Tuning a helical minibinder against a hemerythrin-like protein

The starting design is a 75-residue minibinder that lays its second and third helices against a largely helical surface of a bacterial hemerythrin-like domain-containing protein. All structures and binding effects here come from computation, and none has been measured.

Target sequence: MPERTISTMFDEDHARLDALFTSFQTLKRTDFPEATRAFLAFTAGLRRHVVWEEEVLFPLWERASGMTGGGPTIVMRSEHREIGDWLDAIQRKIQAQNPDTEREEATLLDLLDRHNMSEEEVLYPEMDRMISPEEREAAFRAMEQIA

Starting design: MSKEIIKLIKELLEVAKDDPEDYEEAIELIGWLLFLLFFGGRSPEEVEKILRRLIKRFKKRRKRKRRFRRRFRRR

Co-folded model of the target and the binder:
């Protein structure tokens, strides 16, 4: 029975979100209503993922590492704002029934690839090393309470 | 600092050099990894493993970007 860690939970959430975005890209010109549903699910899931990170994970890492108010999480928070801007750009086109979003998609995916790599290869494994199983389960409980 | 870590840092920067955003990202990640090595309690072996994964992922990204550029240039 696999133990749930920060890495396994959040890497799996990244993969789930990637699959939703791929569904949007695949369907947007052959089944626009279904593509729209995939994009909305992607956006809602990504925004929740960001809230989990900014309200629970990043503060916990900052306290555990001693880098209060500094370090890589400042960059990651800024990247979250930039990601949000590109989501809004795509959403506006989708609301206008416009599937011509390839430029925005390419920019968003490049940003996500860079952002997610830092989290998956450094932040999440470092957190798994630094925090206790008890602290990890408390973090999971806190995330469950976020709507 | 171990010779292997220096070798891996050089390799990562070489892979990233053709894209300014990739290069900037590589520099930032190296800085973070060196901080973890010297102040964050990470062993040289752990840092080496991370560097090898980063190199693999940067090479995959570079390969994807080269295929994209070739398709557009050949149209």
């Amino acid at each position: 029975m696999p133990e749930r860690t920060i890495s396994t939970m959040f890497d799996e959430d990244h993969a789930r979100l990637d699959a939703l975005f791929t569904s949007f890209q695949t369907l947007k010109r052959t089944d626009f209503p279904e593509a729209t549903r995939a994009f909305l699910a992607f956006t809602a899931g990504l925004r929740r993922h960001v809230v989990w990170e900014e309200e629970v994970l990043f503060p916990l890492w900052e306290r555990a590492s001693g880098m209060t108010g500094g370090g890589p999480t400042i960059v990651m928070r800024s990247e979250h704002r930039e990601i949000g801007d590109w989501l809004d750009a795509i959403q506006r086109k989708i609301q206008a029934q416009n599937p011509d979003t390839e430029r925005e998609e390419a920019t968003l995916l490049d940003l996500l690839d860079r952002h997610n790599m830092s989290e998956e290869e450094v932040l999440y494994p470092e957190m798994d090393r630094m925090i206790s199983p008890e602290e990890r389960e408390a973090a999971f409980r806190a995330m469950e309470q976020i709507a | 600092m171990s010779k292997e870590i220096i070798k891996l840092i050089k390799e990562l920067l070489e892979v990233a050099k053709d894209d300014p955003e990739d290069y900037e990202e590589a520099i930032e990640l190296i800085g973070w990894l060196l901080f973890l090595l010297f102040f964050g309690g990470r062993s040289p072996e752990e840092v080496e493993k991370i560097l090898r994964r980063l190199i693999k992922r940067f090479k995959k990204r570079r390969k994807r970007k080269r295929r994209f550029r070739r398709r557009f240039r050949r149209r």

On binder helix 2, W32 sits among target W61, P72, M76, V122 and L123, with binder L29, L33, F35 and L36 extending the contact. Binder E21 and E25 lie against target R114. On helix 3, binder L54 and F58 cover target M117, while binder R53, R57, R61, R64 and K65 form salt bridges along an acidic stripe made of target D110, D113, E120 and E121. Each trial is made on, and compared with, the best design so far, called the parent sequence.

Trial 1 makes L36F in helix 2, and the design ranks higher. Leucine touches only target E126, whereas phenylalanine also reaches target W61 and V122. The larger ring probably helps by covering more of the nonpolar patch beside binder W32. F36 enters the parent sequence.

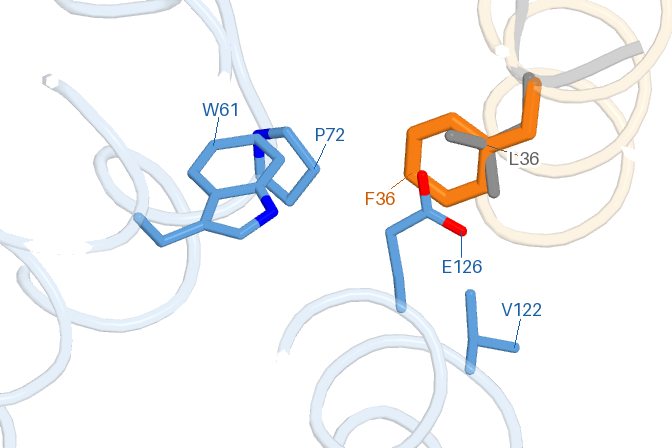
L36F, with the old side chain in gray, the new one in orange, and target W61, P72, V122 and E126 in blue. Each close-up shows one of several predicted models, with close polar atoms joined by dashes; the text follows the consensus of the predictions, so the two can differ.

Trial 2 combines L29Y/R53N/L54V/R61N, for a large predicted loss. In the parent sequence, binder L29 meets target S118, binder L54 rests on target M117 and E121, and the arginines pair with target E121 and D113. The variant cannot be placed reliably on the target. Removing positive charge opposite the acidic stripe is a plausible cause, but the effects of the four changes cannot be separated.

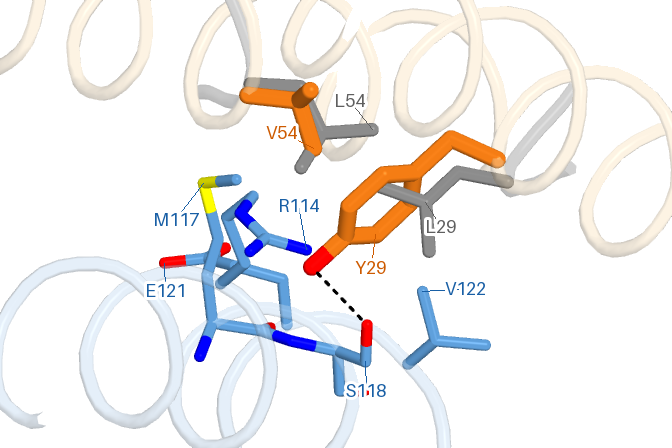
L29Y and L54V, with target R114, M117, S118, E121 and V122.

Trial 3, D22Y in helix 2, is computed to be unfavorable. Aspartate sits near the similarly charged target D110, while tyrosine hydrogen-bonds to that residue and leans on target R114. This looks like a useful exchange, so the contacts do not explain the result.

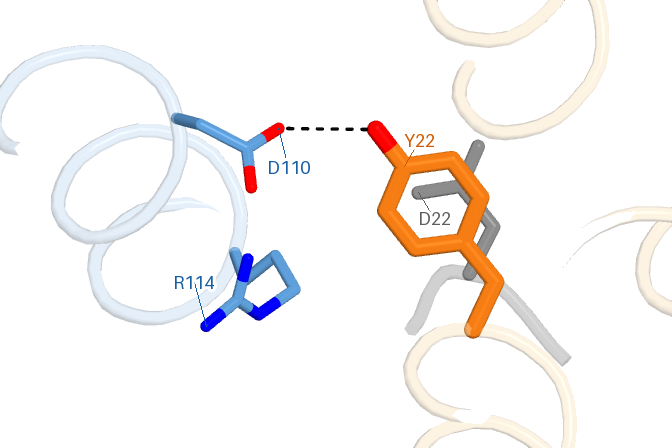
D22Y beside target D110 and R114.

Trial 4 makes E28Y in helix 2, and the modelled interface deteriorates. Tyrosine keeps the contact with target V75 and removes a negative charge near target E79. However, binder W32 trades target V75 for M67 and G71, and binder L33 and F36 lose target V122 and W61, respectively. The bulky ring may unsettle the neighboring hydrophobic packing.

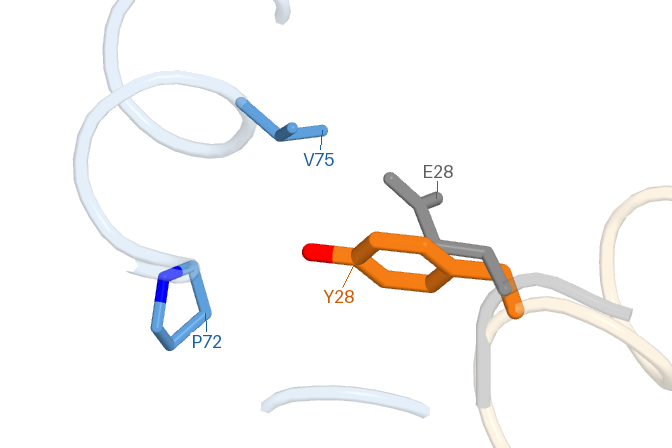
E28Y with target P72 and V75.

Trial 5, L33M in helix 2, ranks lower. Both side chains touch target V122, but binder E28 loses contact with target V75. Branched leucine may fit this spot better than the longer, more flexible methionine.

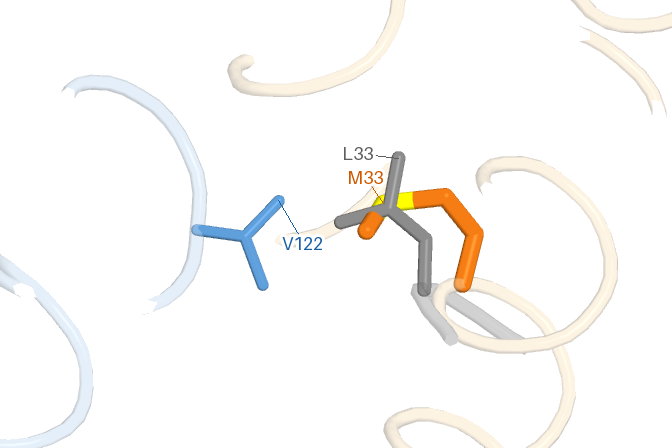
L33M next to target V122.

Trial 6, R53Y in helix 3, is computed to be strongly unfavorable. Arginine lies against target E121 and forms a salt bridge with it, and the tyrosine variant yields no trustworthy bound arrangement. This suggests that the charge pair helps anchor the binder, which also fits trial 2.

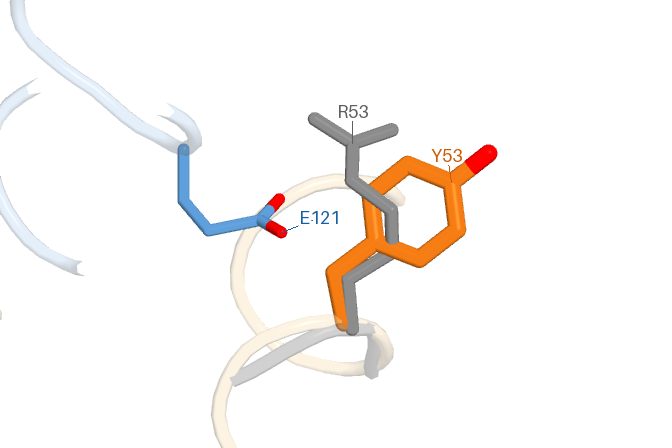
R53Y laid onto the pose of the parent sequence, with target E121.

Trial 7, E25D in helix 2, leaves the ranking about where it was. The shorter acid keeps the same charge and still touches target R114, although binder E21 stops packing against that arginine. Changes that merely tie are not carried forward.

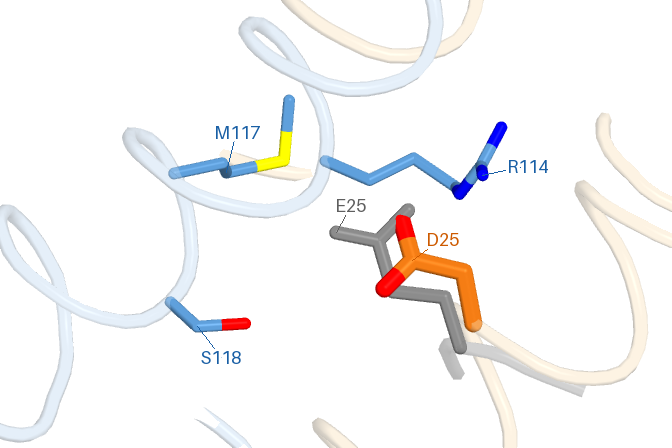
E25D with target R114, M117 and S118.

Trial 8 makes R57Y in helix 3, a predicted loss. Tyrosine retains contact with target M117 but gives up arginine's salt bridges to target E120 and E121, and binder K65 loses its pairing with target D110. New bridges from binder D22 and E25 to target R114 apparently do not make up for this.

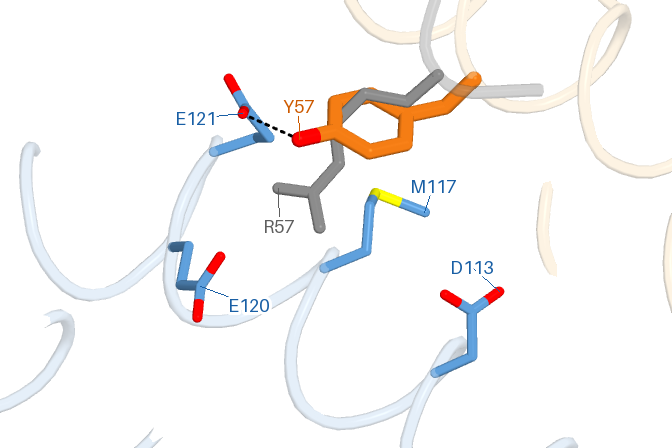
R57Y with target D113, M117, E120 and E121.

Trial 9, E21S in helix 2, is computed to be neutral. Serine still touches target R114, but both the salt bridge to it and the like-charge approach to target D110 disappear. The lost attraction and the lost repulsion may roughly cancel.

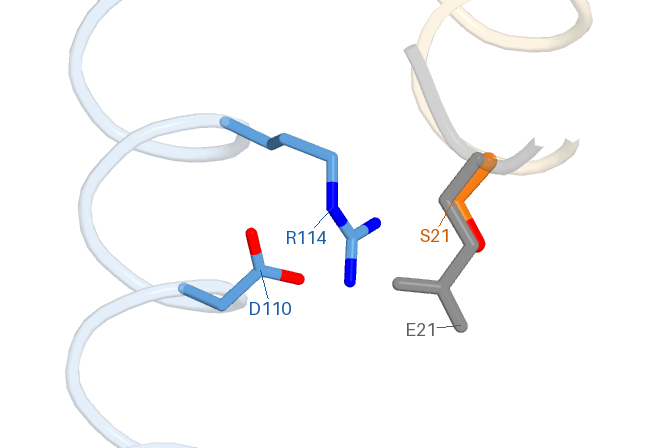
E21S near target D110 and R114.

Trial 10, E21Y, ranks about level with the parent sequence. Tyrosine likewise rests on target R114 without a charge, and binder L29 picks up target V122. Since a small and a large replacement fare alike, position 21 appears permissive.

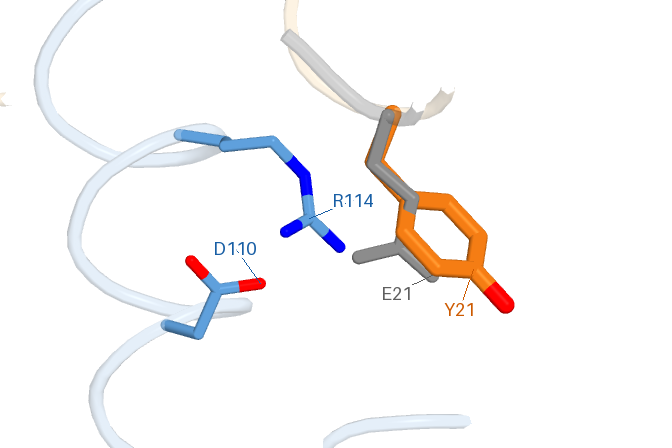
E21Y near target D110 and R114.

Trial 11 makes E25K in helix 2, a large predicted gain. Lysine keeps the contact with target R114 and adds a salt bridge to target E79. Elsewhere, binder D22 pairs with target R114, binder R57 pairs with target D113, and binder R61 hydrogen-bonds to the backbone of target D110. Neither glutamate nor aspartate can form the bridge to E79, so a long, positive side chain is the likely advantage. K25 joins F36 in the parent sequence.

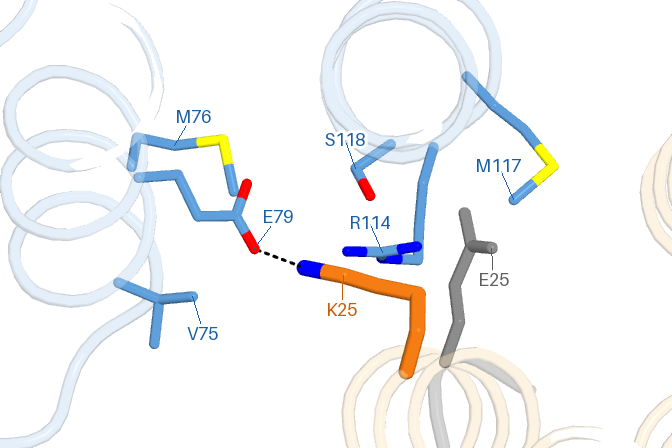
E25K with target V75, M76, E79, R114, M117 and S118.

Trial 12 combines R42L/R61H/R74L/R75N, and the modelled interface improves. In the loop after helix 2, binder L42 gives up a salt bridge to target E126 but touches target R129 without charge repulsion. On helix 3, binder H61 replaces salt bridges to target D110 and D113 with packing against both and a hydrogen bond to D113, and it no longer sets a positive charge beside target R114.

At the binder's tail, where neither arginine had a steady partner, L74 lies against target E102 and R103, and binder N75 grazes that same R103. Binder F68 also gains target E102. Reduced repulsion and added packing could both contribute, but no single change can be credited. All four are carried forward.

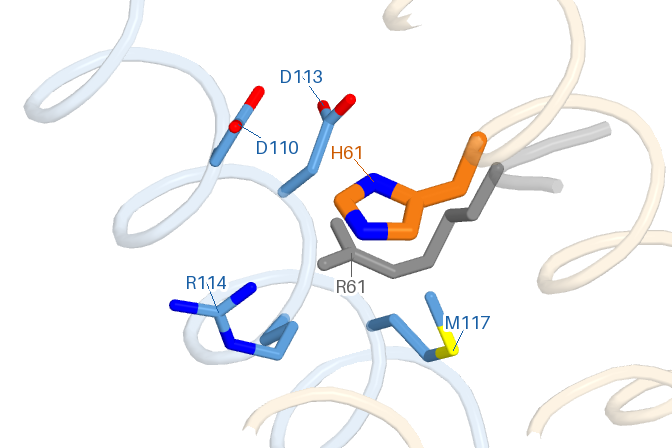
R61H with target D110, D113, R114 and M117.

Trial 13, L54F in helix 3, ranks lower. The ring keeps leucine's contacts with target M117 and E121 and adds V122, but binder L33 loses that valine and binder W32 loses target V75. Binder L42 also shifts from target R129 to E126. Extra bulk here seems to displace neighbors that already fit.

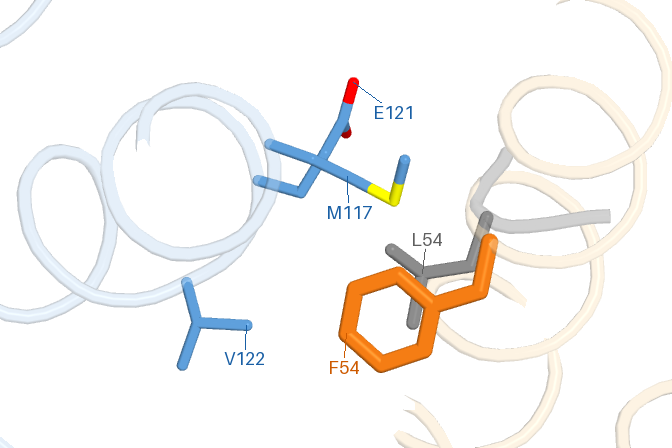
L54F with target M117, E121 and V122.

Trial 14 makes I50T in helix 3, with no appreciable predicted effect. Isoleucine and threonine each only brush target E121 and V122, probably too lightly for their polarity to matter.

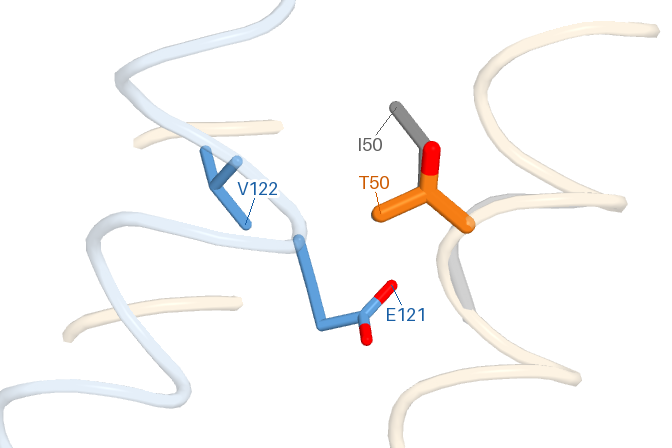
I50T near target E121 and V122.

Trial 15, F36L/R57L/H61R/K65L, is computed to be unfavorable. Binder L36 no longer reaches target W61 or V122. Along helix 3, L57 keeps its packing but cannot form salt bridges to target E120 and E121, and L65 scarcely meets target D110. Binder R61 regains its bridges to target D110 and D113, along with its closeness to the positive target R114. Binder F68 and L74 also lose their contacts around target E102. The result agrees with trials 1 and 8, though each change's share is unknown.

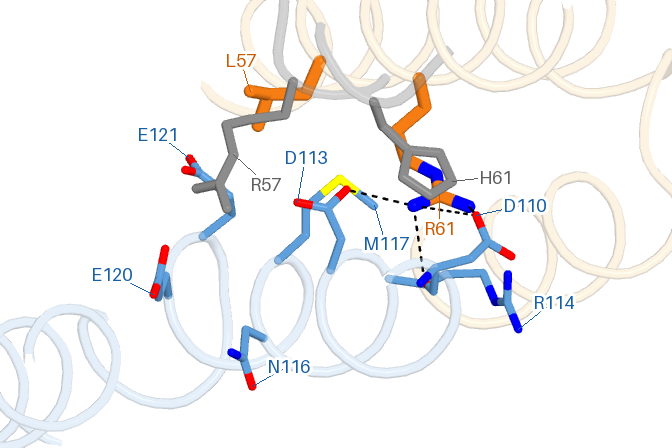
H61R and R57L with target D110, D113, R114, M117, E120 and E121.

Trial 16, D18E, ranks much the same. Neither acid makes a lasting contact with the target from this loop before helix 2, so the added length probably has nothing to act on.

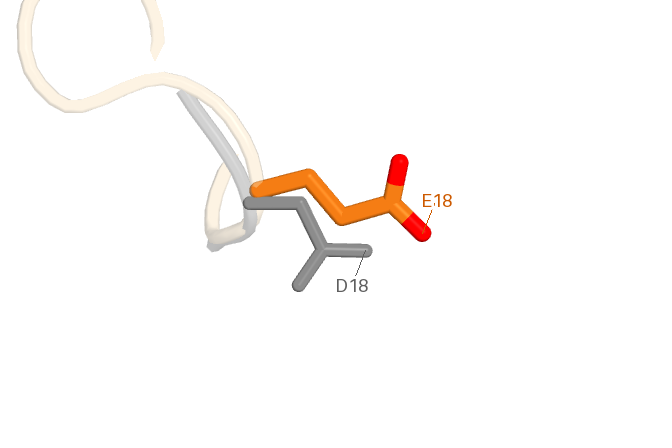
D18E, with no target residue close enough to be drawn.

Trial 17 makes R64K in helix 3, and the modelled interface holds steady. Lysine preserves the salt bridge to target D113, suggesting that either positive side chain can serve here.

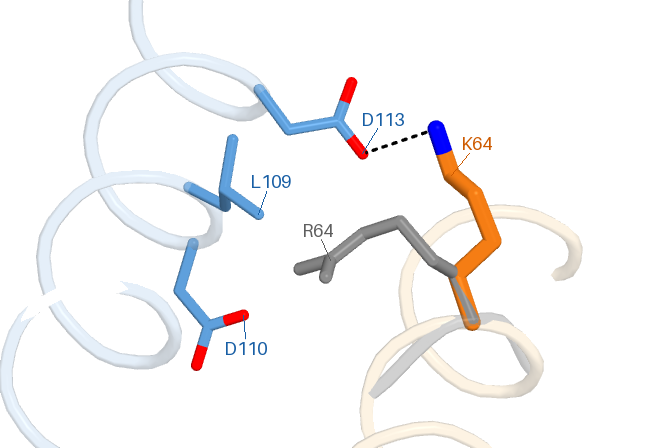
R64K with target L109, D110 and D113.

Trial 18, E28L in helix 2, brings neither a clear predicted gain nor a loss. Leucine removes the negative charge near target E79 but only skims target V75, while binder W32 and F68 lose target S118 and E102, respectively. Any relief of repulsion may be offset by lost packing, a cost that seems greater with the tyrosine of trial 4.

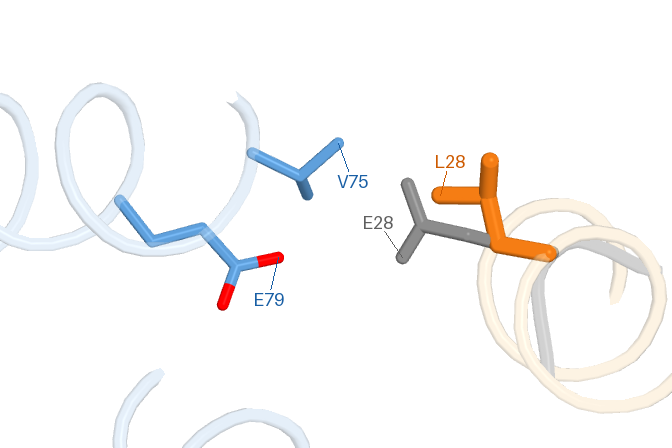
E28L with target V75 and E79.

Trial 19, S2T, is computed to make little difference. This position lies in the loop at the binder's N terminus, where neither serine nor threonine steadily engages the target.

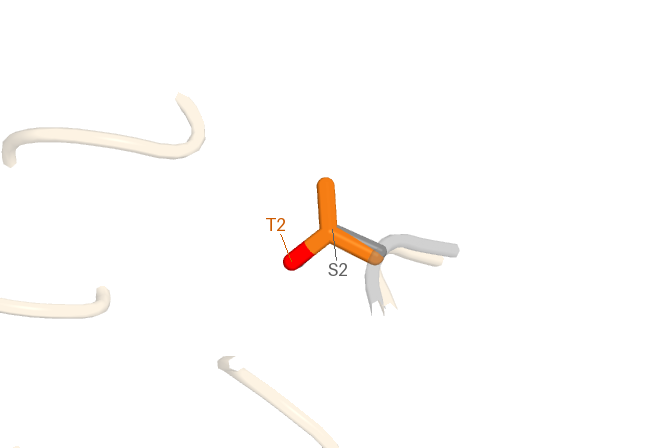
S2T, with no target residue close enough to be drawn.

The best design overall comes from trial 12 and carries E25K/L36F/R42L/R61H/R74L/R75N. It ranks far higher than the starting design, and its interface is predicted with confidence.

Final design: MSKEIIKLIKELLEVAKDDPEDYEKAIELIGWLLFFLFFGGLSPEEVEKILRRLIKRFKKHRKRKRRFRRRFRLN

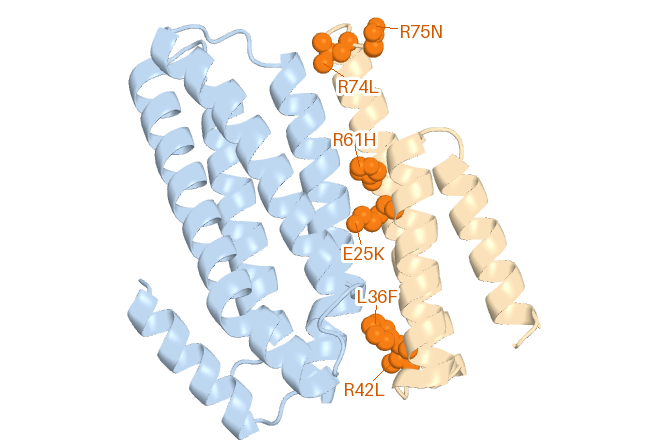
The whole final complex, with the target in pale blue, the binder in pale orange, and side chains that differ from the start as orange spheres.

Against this target, the predictions favor a closely fitted hydrophobic center bordered by well-placed positive charges. On binder helix 2, that means W32 over target P72, V75 and M76, leucine at 33 against target V122, and an aromatic ring at 36 reaching target W61 and V122. Lysine at binder position 25, within reach of target E79, gives the largest predicted gain. On helix 3, binder L54 and F58 cover target M117, arginines at 53 and 57 engage the acidic patch of target E120 and E121, and either arginine or lysine at 64 pairs with target D113. Binder L42, H61, L74 and N75 are favored as a set, placing uncharged side chains near the target's own arginines.

The predictions disfavor removing the positive charge at binder position 53 or 57, placing tyrosine at 22 or 28, and substituting methionine at 33 or phenylalanine at 54. Binder positions 2, 18, 21 and 50 tolerate the changes tried. Extra bulk is favored where it reaches uncovered nonpolar surface, and is best avoided where it appears to push neighboring side chains off the target.